The target is a prefoldin subunit from Pristionchus.

Target sequence: MEKFECYVRERLLPDKLNAQKAVDELVTEMREYQSLLVTIDTIVDNELREMETRVNMGNNMFMTANVEDTSRVIVKMLDGLFVSLPIERAREFIPKRIEILQTRISHLEIKMCEIQATIDKMLASINQFQSIQQ

Starting minibinder: MSDDVEDLLELIEATLVRMARKFEKNEDGPGDLEEFKADFKEFLDFLKKSAPDDPEFNDELDEFDLDLDFFFDHLEEIKKKRKR

This is the structural model for those sequences.
Amino acid sequence: MEKFECYVRERLLPDKLNAQKAVDELVTEMREYQSLLVTIDTIVDNELREMETRVNMGNNMFMTANVEDTSRVIVKMLDGLFVSLPIERAREFIPKRIEILQTRISHLEIKMCEIQATIDKMLASINQFQSIQQ
Amino acid sequence: MSDDVEDLLELIEATLVRMARKFEKNEDGPGDLEEFKADFKEFLDFLKKSAPDDPEFNDELDEFDLDLDFFFDHLEEIKKKRKR
């Protein structure tokens, strides 16, 4: 019985804790991508309003035909690389990244449930043996 | 065993980061980016077939696969801006 208690304390509980830490990091990363997507949508809306205003005021206004470089967004990839993407590519990348992060979270949560089920079984066995000895 | 593969993935990632920085500084890079990308994609496919049934590892490979697509598109864009 001491072997079961030691295994739970020194192997299973740390493994569960490590999986939870990984989930917390992935949730934080996913929320950052969601916030970035909101920021991208805001940039697109503002650019559309600015262009529409310049065209509508065309009597004494000129269009700067070459100034559209505000449509780039920096995204993190490959665990440490910051890449400047055109906003259209970033709007393609971010939802795909979020989907992968959600899948990773789901797999880790399943792992945590399996660890907890094993802990529960071992503790139940310990309680049975202790009952018998009294 | 999975530690060796994770170490290899970290090495690949570091190599790609160094490539990106060299391209940004207008230094040496691979001559044929499409062939280089294809070699990495074949390697990822090999890892998926060789790996045991490990969902966490496969998720990391899918993440690499996504990042590689957009990373190499970025390198092609830099390469085109250098040449007229």

All contacts and effects on binding described here are estimated from computed structures, and none has been tested by experiment.

Q: The first step changes the binder's glutamate 13 to methionine, leucine 16 to glutamate and glutamate 56 to tryptophan. On the target, Glu13 and Leu16 touch Leu78, Glu13 hydrogen-bonds to Asp79's backbone, and Glu56 meets Leu108 and pairs with Lys111. What happens?

A: Predicted affinity is far lower, so the starting design stays. Met13 touches only Asp79, without the hydrogen bond, and Trp56 finds no lasting partner. Glu16 puts a charge against hydrophobic Leu78, probably adding to the cost.

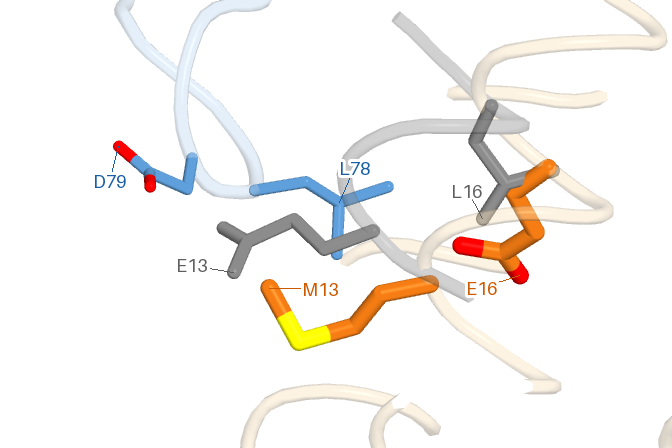
Glutamate 13 to methionine and leucine 16 to glutamate near Leu78 and Asp79, with old side chains gray, new ones orange and target residues blue. Only one of the repeated predictions is pictured each time, with dashes for its possible hydrogen bonds; a bond that most other predictions lack is treated as absent in the text.

Q: Asp73 and Glu77 form salt bridges with the target's Arg89 and Arg72, respectively. What if we change aspartate 73 to asparagine and glutamate 77 to lysine?

A: The pair is expected to hurt badly. The binder can no longer be placed reliably, plausibly because both arginines lose their acidic partners and one would face a positive charge.

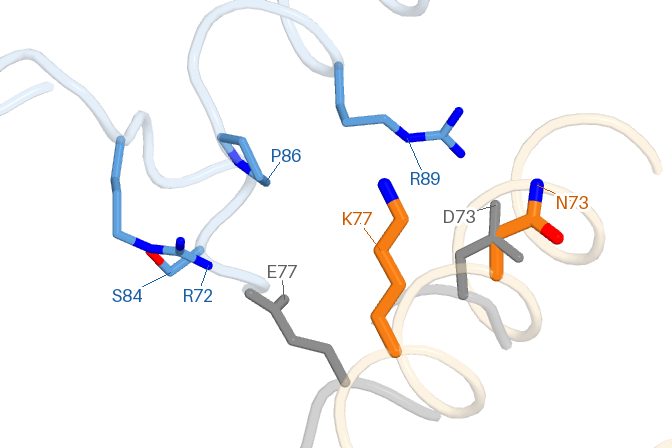
Aspartate 73 to asparagine and glutamate 77 to lysine, near target Arg72 and Arg89.

Q: How about aspartate 62 to isoleucine with phenylalanine 64 to tryptophan? Asp62 grazes the target's Ile100, and Phe64 rests against its Leu78.

A: Predicted affinity is about the same, and neither swap is kept. Ile62 meets Ile100 and Trp64 holds Leu78, but the binder's Ala20 and Phe71 lose contacts, perhaps offsetting any gain.

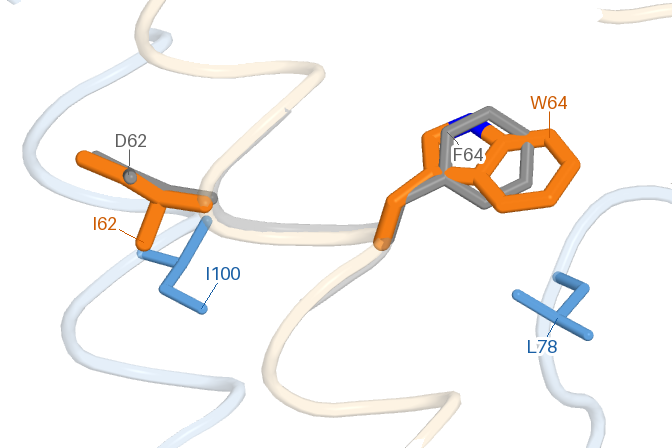
Aspartate 62 to isoleucine and phenylalanine 64 to tryptophan, near target Leu78 and Ile100.

Q: Phe70, on the binder's third helix, lies among the target's Met77, Arg89, Glu92 and Phe93. What does phenylalanine 70 to glutamate do?

A: It is expected to reduce affinity sharply, and no dependable binding arrangement emerges. Despite the nearby arginine, this partly hydrophobic site probably cannot accommodate a charge in place of the ring.

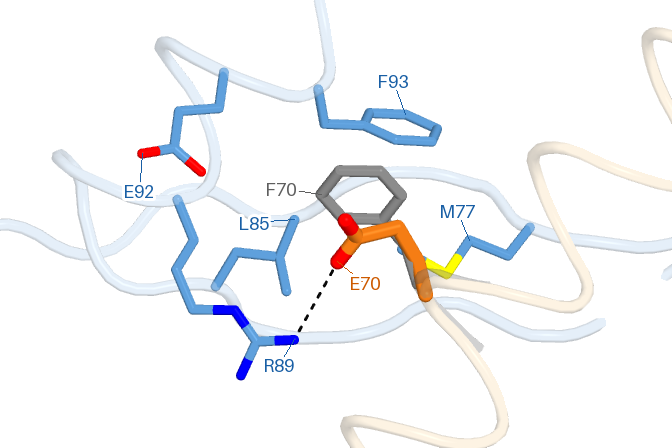
Phenylalanine 70 to glutamate, among target Met77, Arg89, Glu92 and Phe93.

Q: With the same neighbors around that ring, what about phenylalanine 70 to leucine?

A: Predicted affinity is lower, so Phe70 stays. Leu70 touches the target's Met77, Leu85 and Phe93 but misses Arg89 and Glu92, suggesting that the ring's reach matters along with its hydrophobicity.

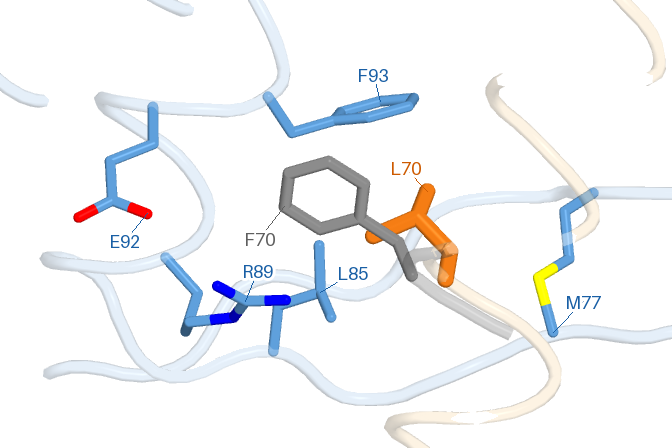
Phenylalanine 70 to leucine, among target Met77, Leu85 and Phe93.

Q: Ala20 touches the target's Leu81, while Asp59 lies against its Arg104 and His107, hydrogen-bonding to the latter. What follows from alanine 20 to histidine and aspartate 59 to asparagine?

A: This step is expected to hurt. His20 still meets Leu81, and Asn59 keeps Arg104 and the hydrogen bond but fits less closely against His107. Losing a negative charge beside Arg104 may contribute, though neither swap is tested alone.

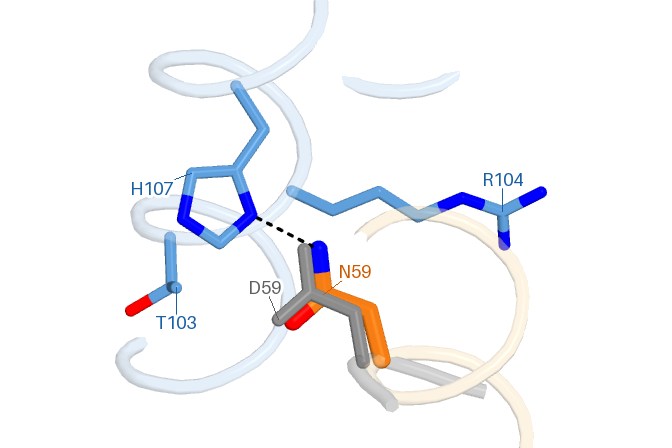
Aspartate 59 to asparagine, near target Arg104 and His107.

Q: Suppose the first helix takes glutamate 13 to glycine, leucine 16 to phenylalanine and glutamate 24 to phenylalanine. Glu13 contacts the target's Leu78 and Asp79, Leu16 contacts Leu78, and Glu24 has no regular partner. Which way does it go?

A: Predicted affinity hardly moves, and the starting design remains. Gly13 loses its contacts while Phe16 keeps Leu78. New interactions elsewhere, including a salt bridge from binder Glu60 to target Arg104, may compensate.

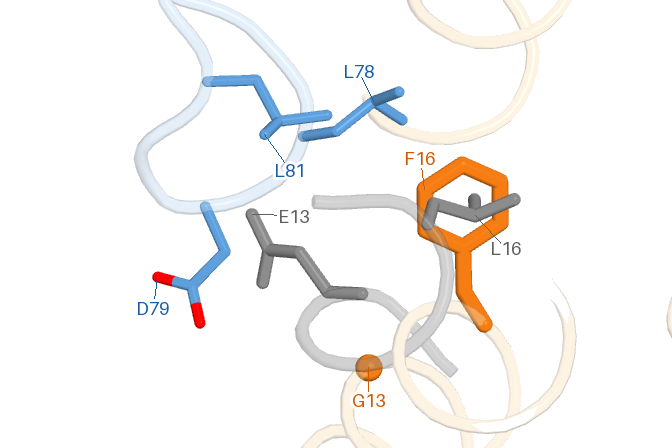
Glutamate 13 to glycine and leucine 16 to phenylalanine, near target Leu78 and Asp79.

Q: Asp73 pairs with the target's Arg89. What comes of aspartate 73 to glutamate?

A: Little change in affinity is expected, and Asp73 stays. Glu73 makes the same salt bridge, so either length of acid seems to serve.

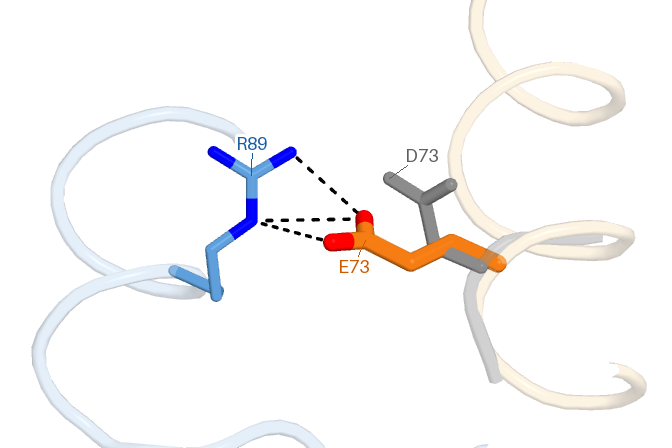
Aspartate 73 to glutamate, beside target Arg89.

Q: Leu11 makes no sustained target contact. Asp67 touches the target's Met77 and Leu78, hydrogen-bonds to Leu78's backbone and pairs with Arg97. How does the design fare with leucine 11 to alanine and aspartate 67 to isoleucine?

A: Predicted affinity is higher, and both swaps enter the best design so far. Ile67 gives up the polar bonds but keeps Met77 and Leu78, while binder Glu60 gains a salt bridge to target Arg104. A nonpolar side chain may suit Met77 and Leu78 better, although Ala11 could also contribute.

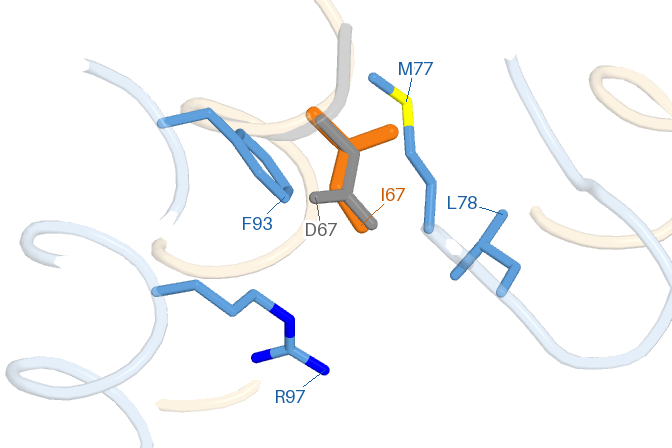
Aspartate 67 to isoleucine, near target Met77, Leu78 and Arg97.

Q: Leu66 nestles among the target's Phe93, Lys96, Arg97 and Ile100. What would leucine 66 to proline do?

A: The swap is expected to reduce affinity and is dropped. Pro66 reaches only Lys96, and the binder shifts on the target. Proline lacks the backbone hydrogen that a helix needs, so it probably distorts the third helix.

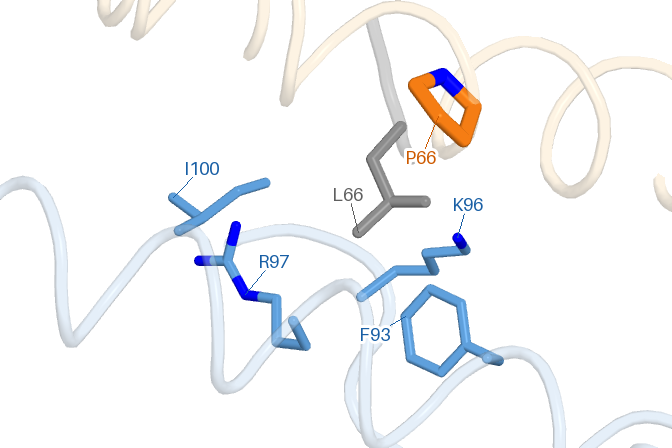
Leucine 66 to proline, near target Phe93, Lys96, Arg97 and Ile100.

Q: Glu60 now pairs with the target's Arg104. What about glutamate 60 to leucine?

A: Predicted affinity is essentially unchanged, and Glu60 stays. Leu60 only brushes Arg104. The lost bridge may be dispensable because other binder acids lie near that arginine.

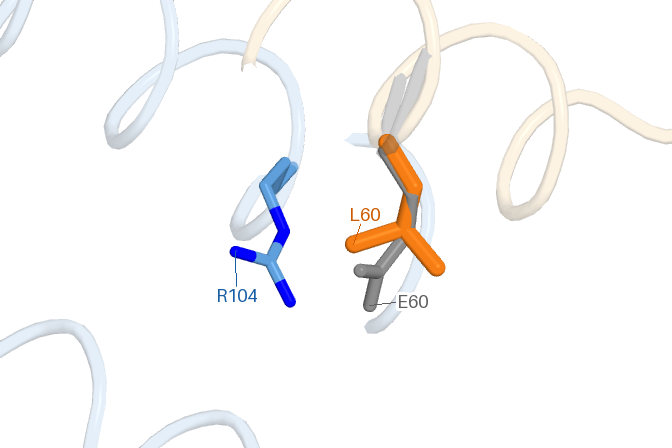
Glutamate 60 to leucine, beside target Arg104.

Q: Phe71 leans on the target's Leu81. What do you expect from phenylalanine 71 to leucine?

A: It is expected to enhance affinity and is carried forward. Leu71 touches both Met77 and Leu81 of the target, and the first helix gains contacts with target Leu78, Gly80 and Leu81. The smaller side chain may let that helix settle closer.

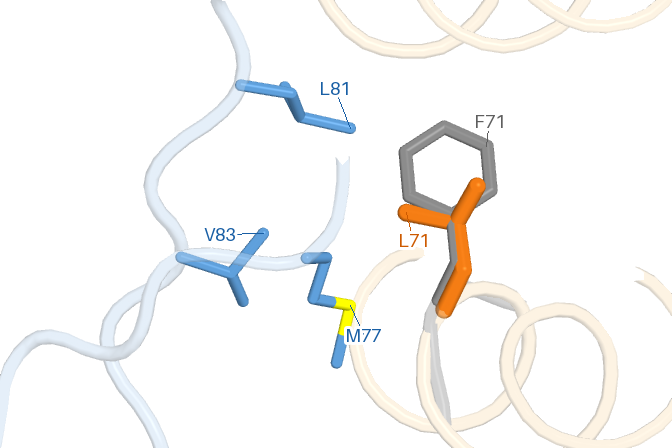
Phenylalanine 71 to leucine, near target Met77 and Leu81.

Q: His74 sits against Val83 on a target strand. What does histidine 74 to tyrosine bring?

A: It is expected neither to help nor to hurt, so His74 stays. Tyr74 also meets Val83, and the two rings apparently do similar work.

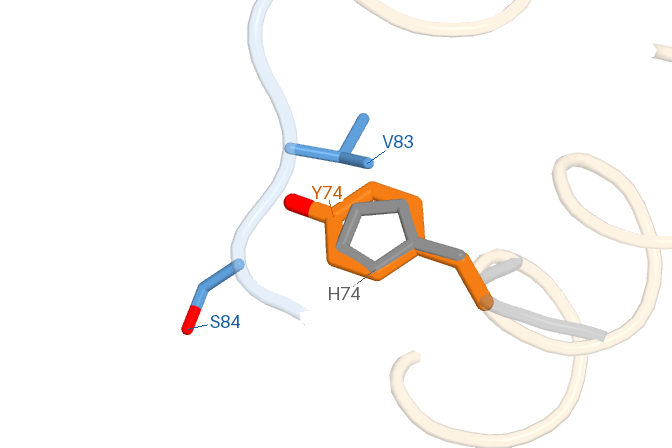
Histidine 74 to tyrosine, near target Val83 and Ser84.

Q: What if glutamate 6 to arginine and alanine 20 to asparagine accompany histidine 74 to tyrosine? On the target, Glu6 has no stable partner, Ala20 touches Leu81 and His74 touches Val83.

A: Together they are expected to help, and all three join the best design so far. Asn20 keeps Leu81, Tyr74 adds the target's Ser84, and binder Glu63 draws against target Ile100 and Arg104. Arg6 remains unengaged. Tyrosine alone makes little difference, so the other swaps seem involved, but the contacts do not show how.

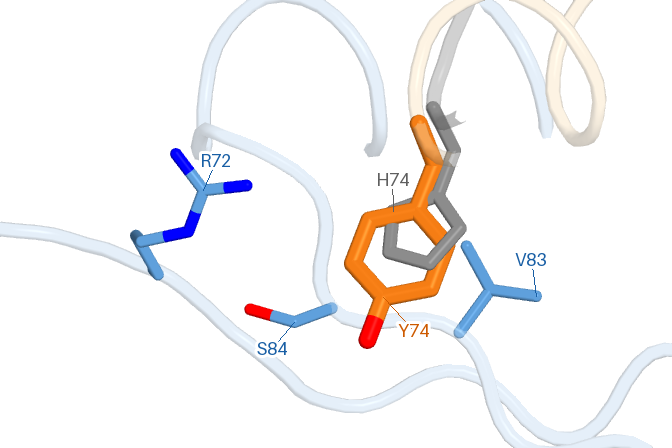
Histidine 74 to tyrosine, near target Arg72, Val83 and Ser84.

Q: Consider aspartate 59 to arginine, phenylalanine 64 to tyrosine and isoleucine 67 to threonine. On the target, Asp59 contacts Arg104 and His107, Phe64 contacts Leu78, and Ile67 contacts Met77 and Leu78. What results?

A: Predicted affinity is lower, and the step is discarded. All three positions keep their partners, but binder Glu56 loses its bridge to target Lys111. A positive charge beside Arg104, or hydroxyl groups against a hydrophobic patch, could be responsible.

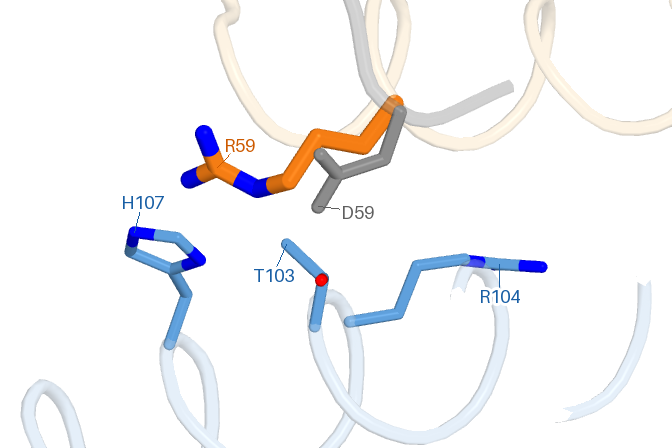
Aspartate 59 to arginine, near target Arg104 and His107.

Q: Phe70 currently touches the target's Leu85, Arg89, Glu92 and Phe93. How does phenylalanine 70 to isoleucine compare?

A: It is expected to hurt greatly. Like leucine, Ile70 meets target Met77, Leu85 and Phe93 but misses Arg89 and Glu92. A branched chain seems a poor substitute for the broad, flat ring.

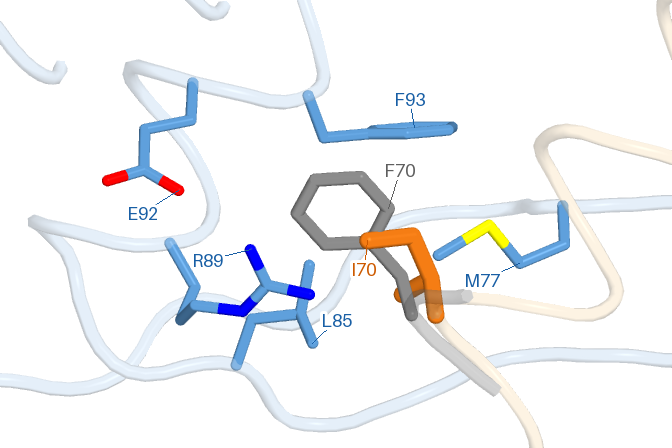
Phenylalanine 70 to isoleucine, among target Met77, Leu85 and Phe93.

Q: Glu63 forms salt bridges with the target's Arg97 and Arg104, while Leu66 and Phe70 cover the same target helix around Phe93. What about glutamate 63 to glutamine, leucine 66 to threonine and phenylalanine 70 to tyrosine?

A: Predicted affinity is much lower. Gln63 trades the salt bridges for hydrogen bonds, Thr66 loses Arg97, and Tyr70 leaves target Leu85 while hydrogen-bonding to Glu92 and Lys96. The new bonds apparently cannot repay the lost charge pairing and hydrophobic contact, though no single swap can be blamed.

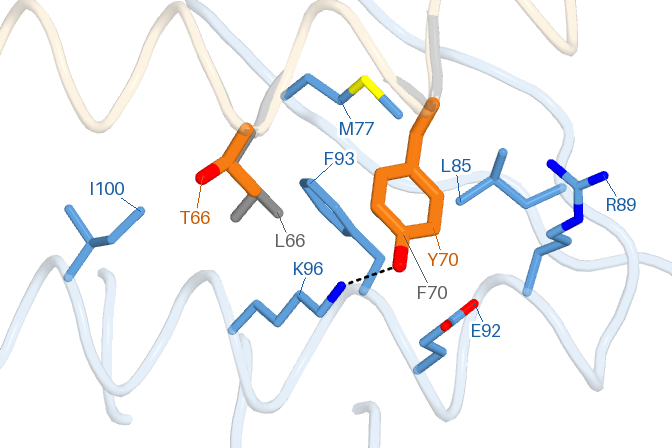
Leucine 66 to threonine and phenylalanine 70 to tyrosine, near target Glu92, Phe93 and Lys96.

The best design overall carries Arg6, Ala11, Asn20, Ile67, Leu71 and Tyr74. Its interface is modeled with confidence, and its predicted affinity is far higher than the starting design's.

Final sequence: MSDDVRDLLEAIEATLVRMNRKFEKNEDGPGDLEEFKADFKEFLDFLKKSAPDDPEFNDELDEFDLILDFLFDYLEEIKKKRKR

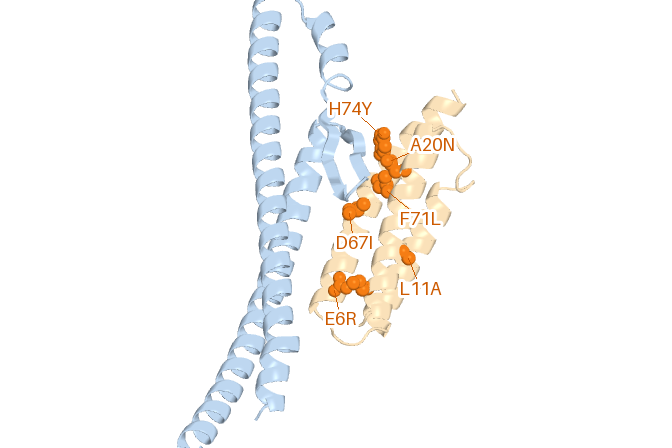
The final complex, with the target pale blue, the binder pale orange and the changed side chains as orange spheres.

For this target, the predictions favor a binder helix with a hydrophobic center. Phe70 lies against the target's Leu85 and Phe93, Leu66 against its Phe93 and Ile100, Ile67 against its Met77 and Leu78, and Leu71, preferred over phenylalanine, against its Leu81. Around that center they favor acids facing the target's basic residues: Glu63 with Arg97 and Arg104, Asp73 or a glutamate with Arg89, Glu77 with Arg72, and Glu56 with Lys111, although most of that evidence comes from combined swaps. Binder positions 60 and 74 appear more tolerant.

The predictions argue against replacing Phe70 with a charged or aliphatic residue, putting proline at position 66, or removing the acids at 73 and 77 together. Less certainly, they disfavor new polar side chains against the target's Leu78.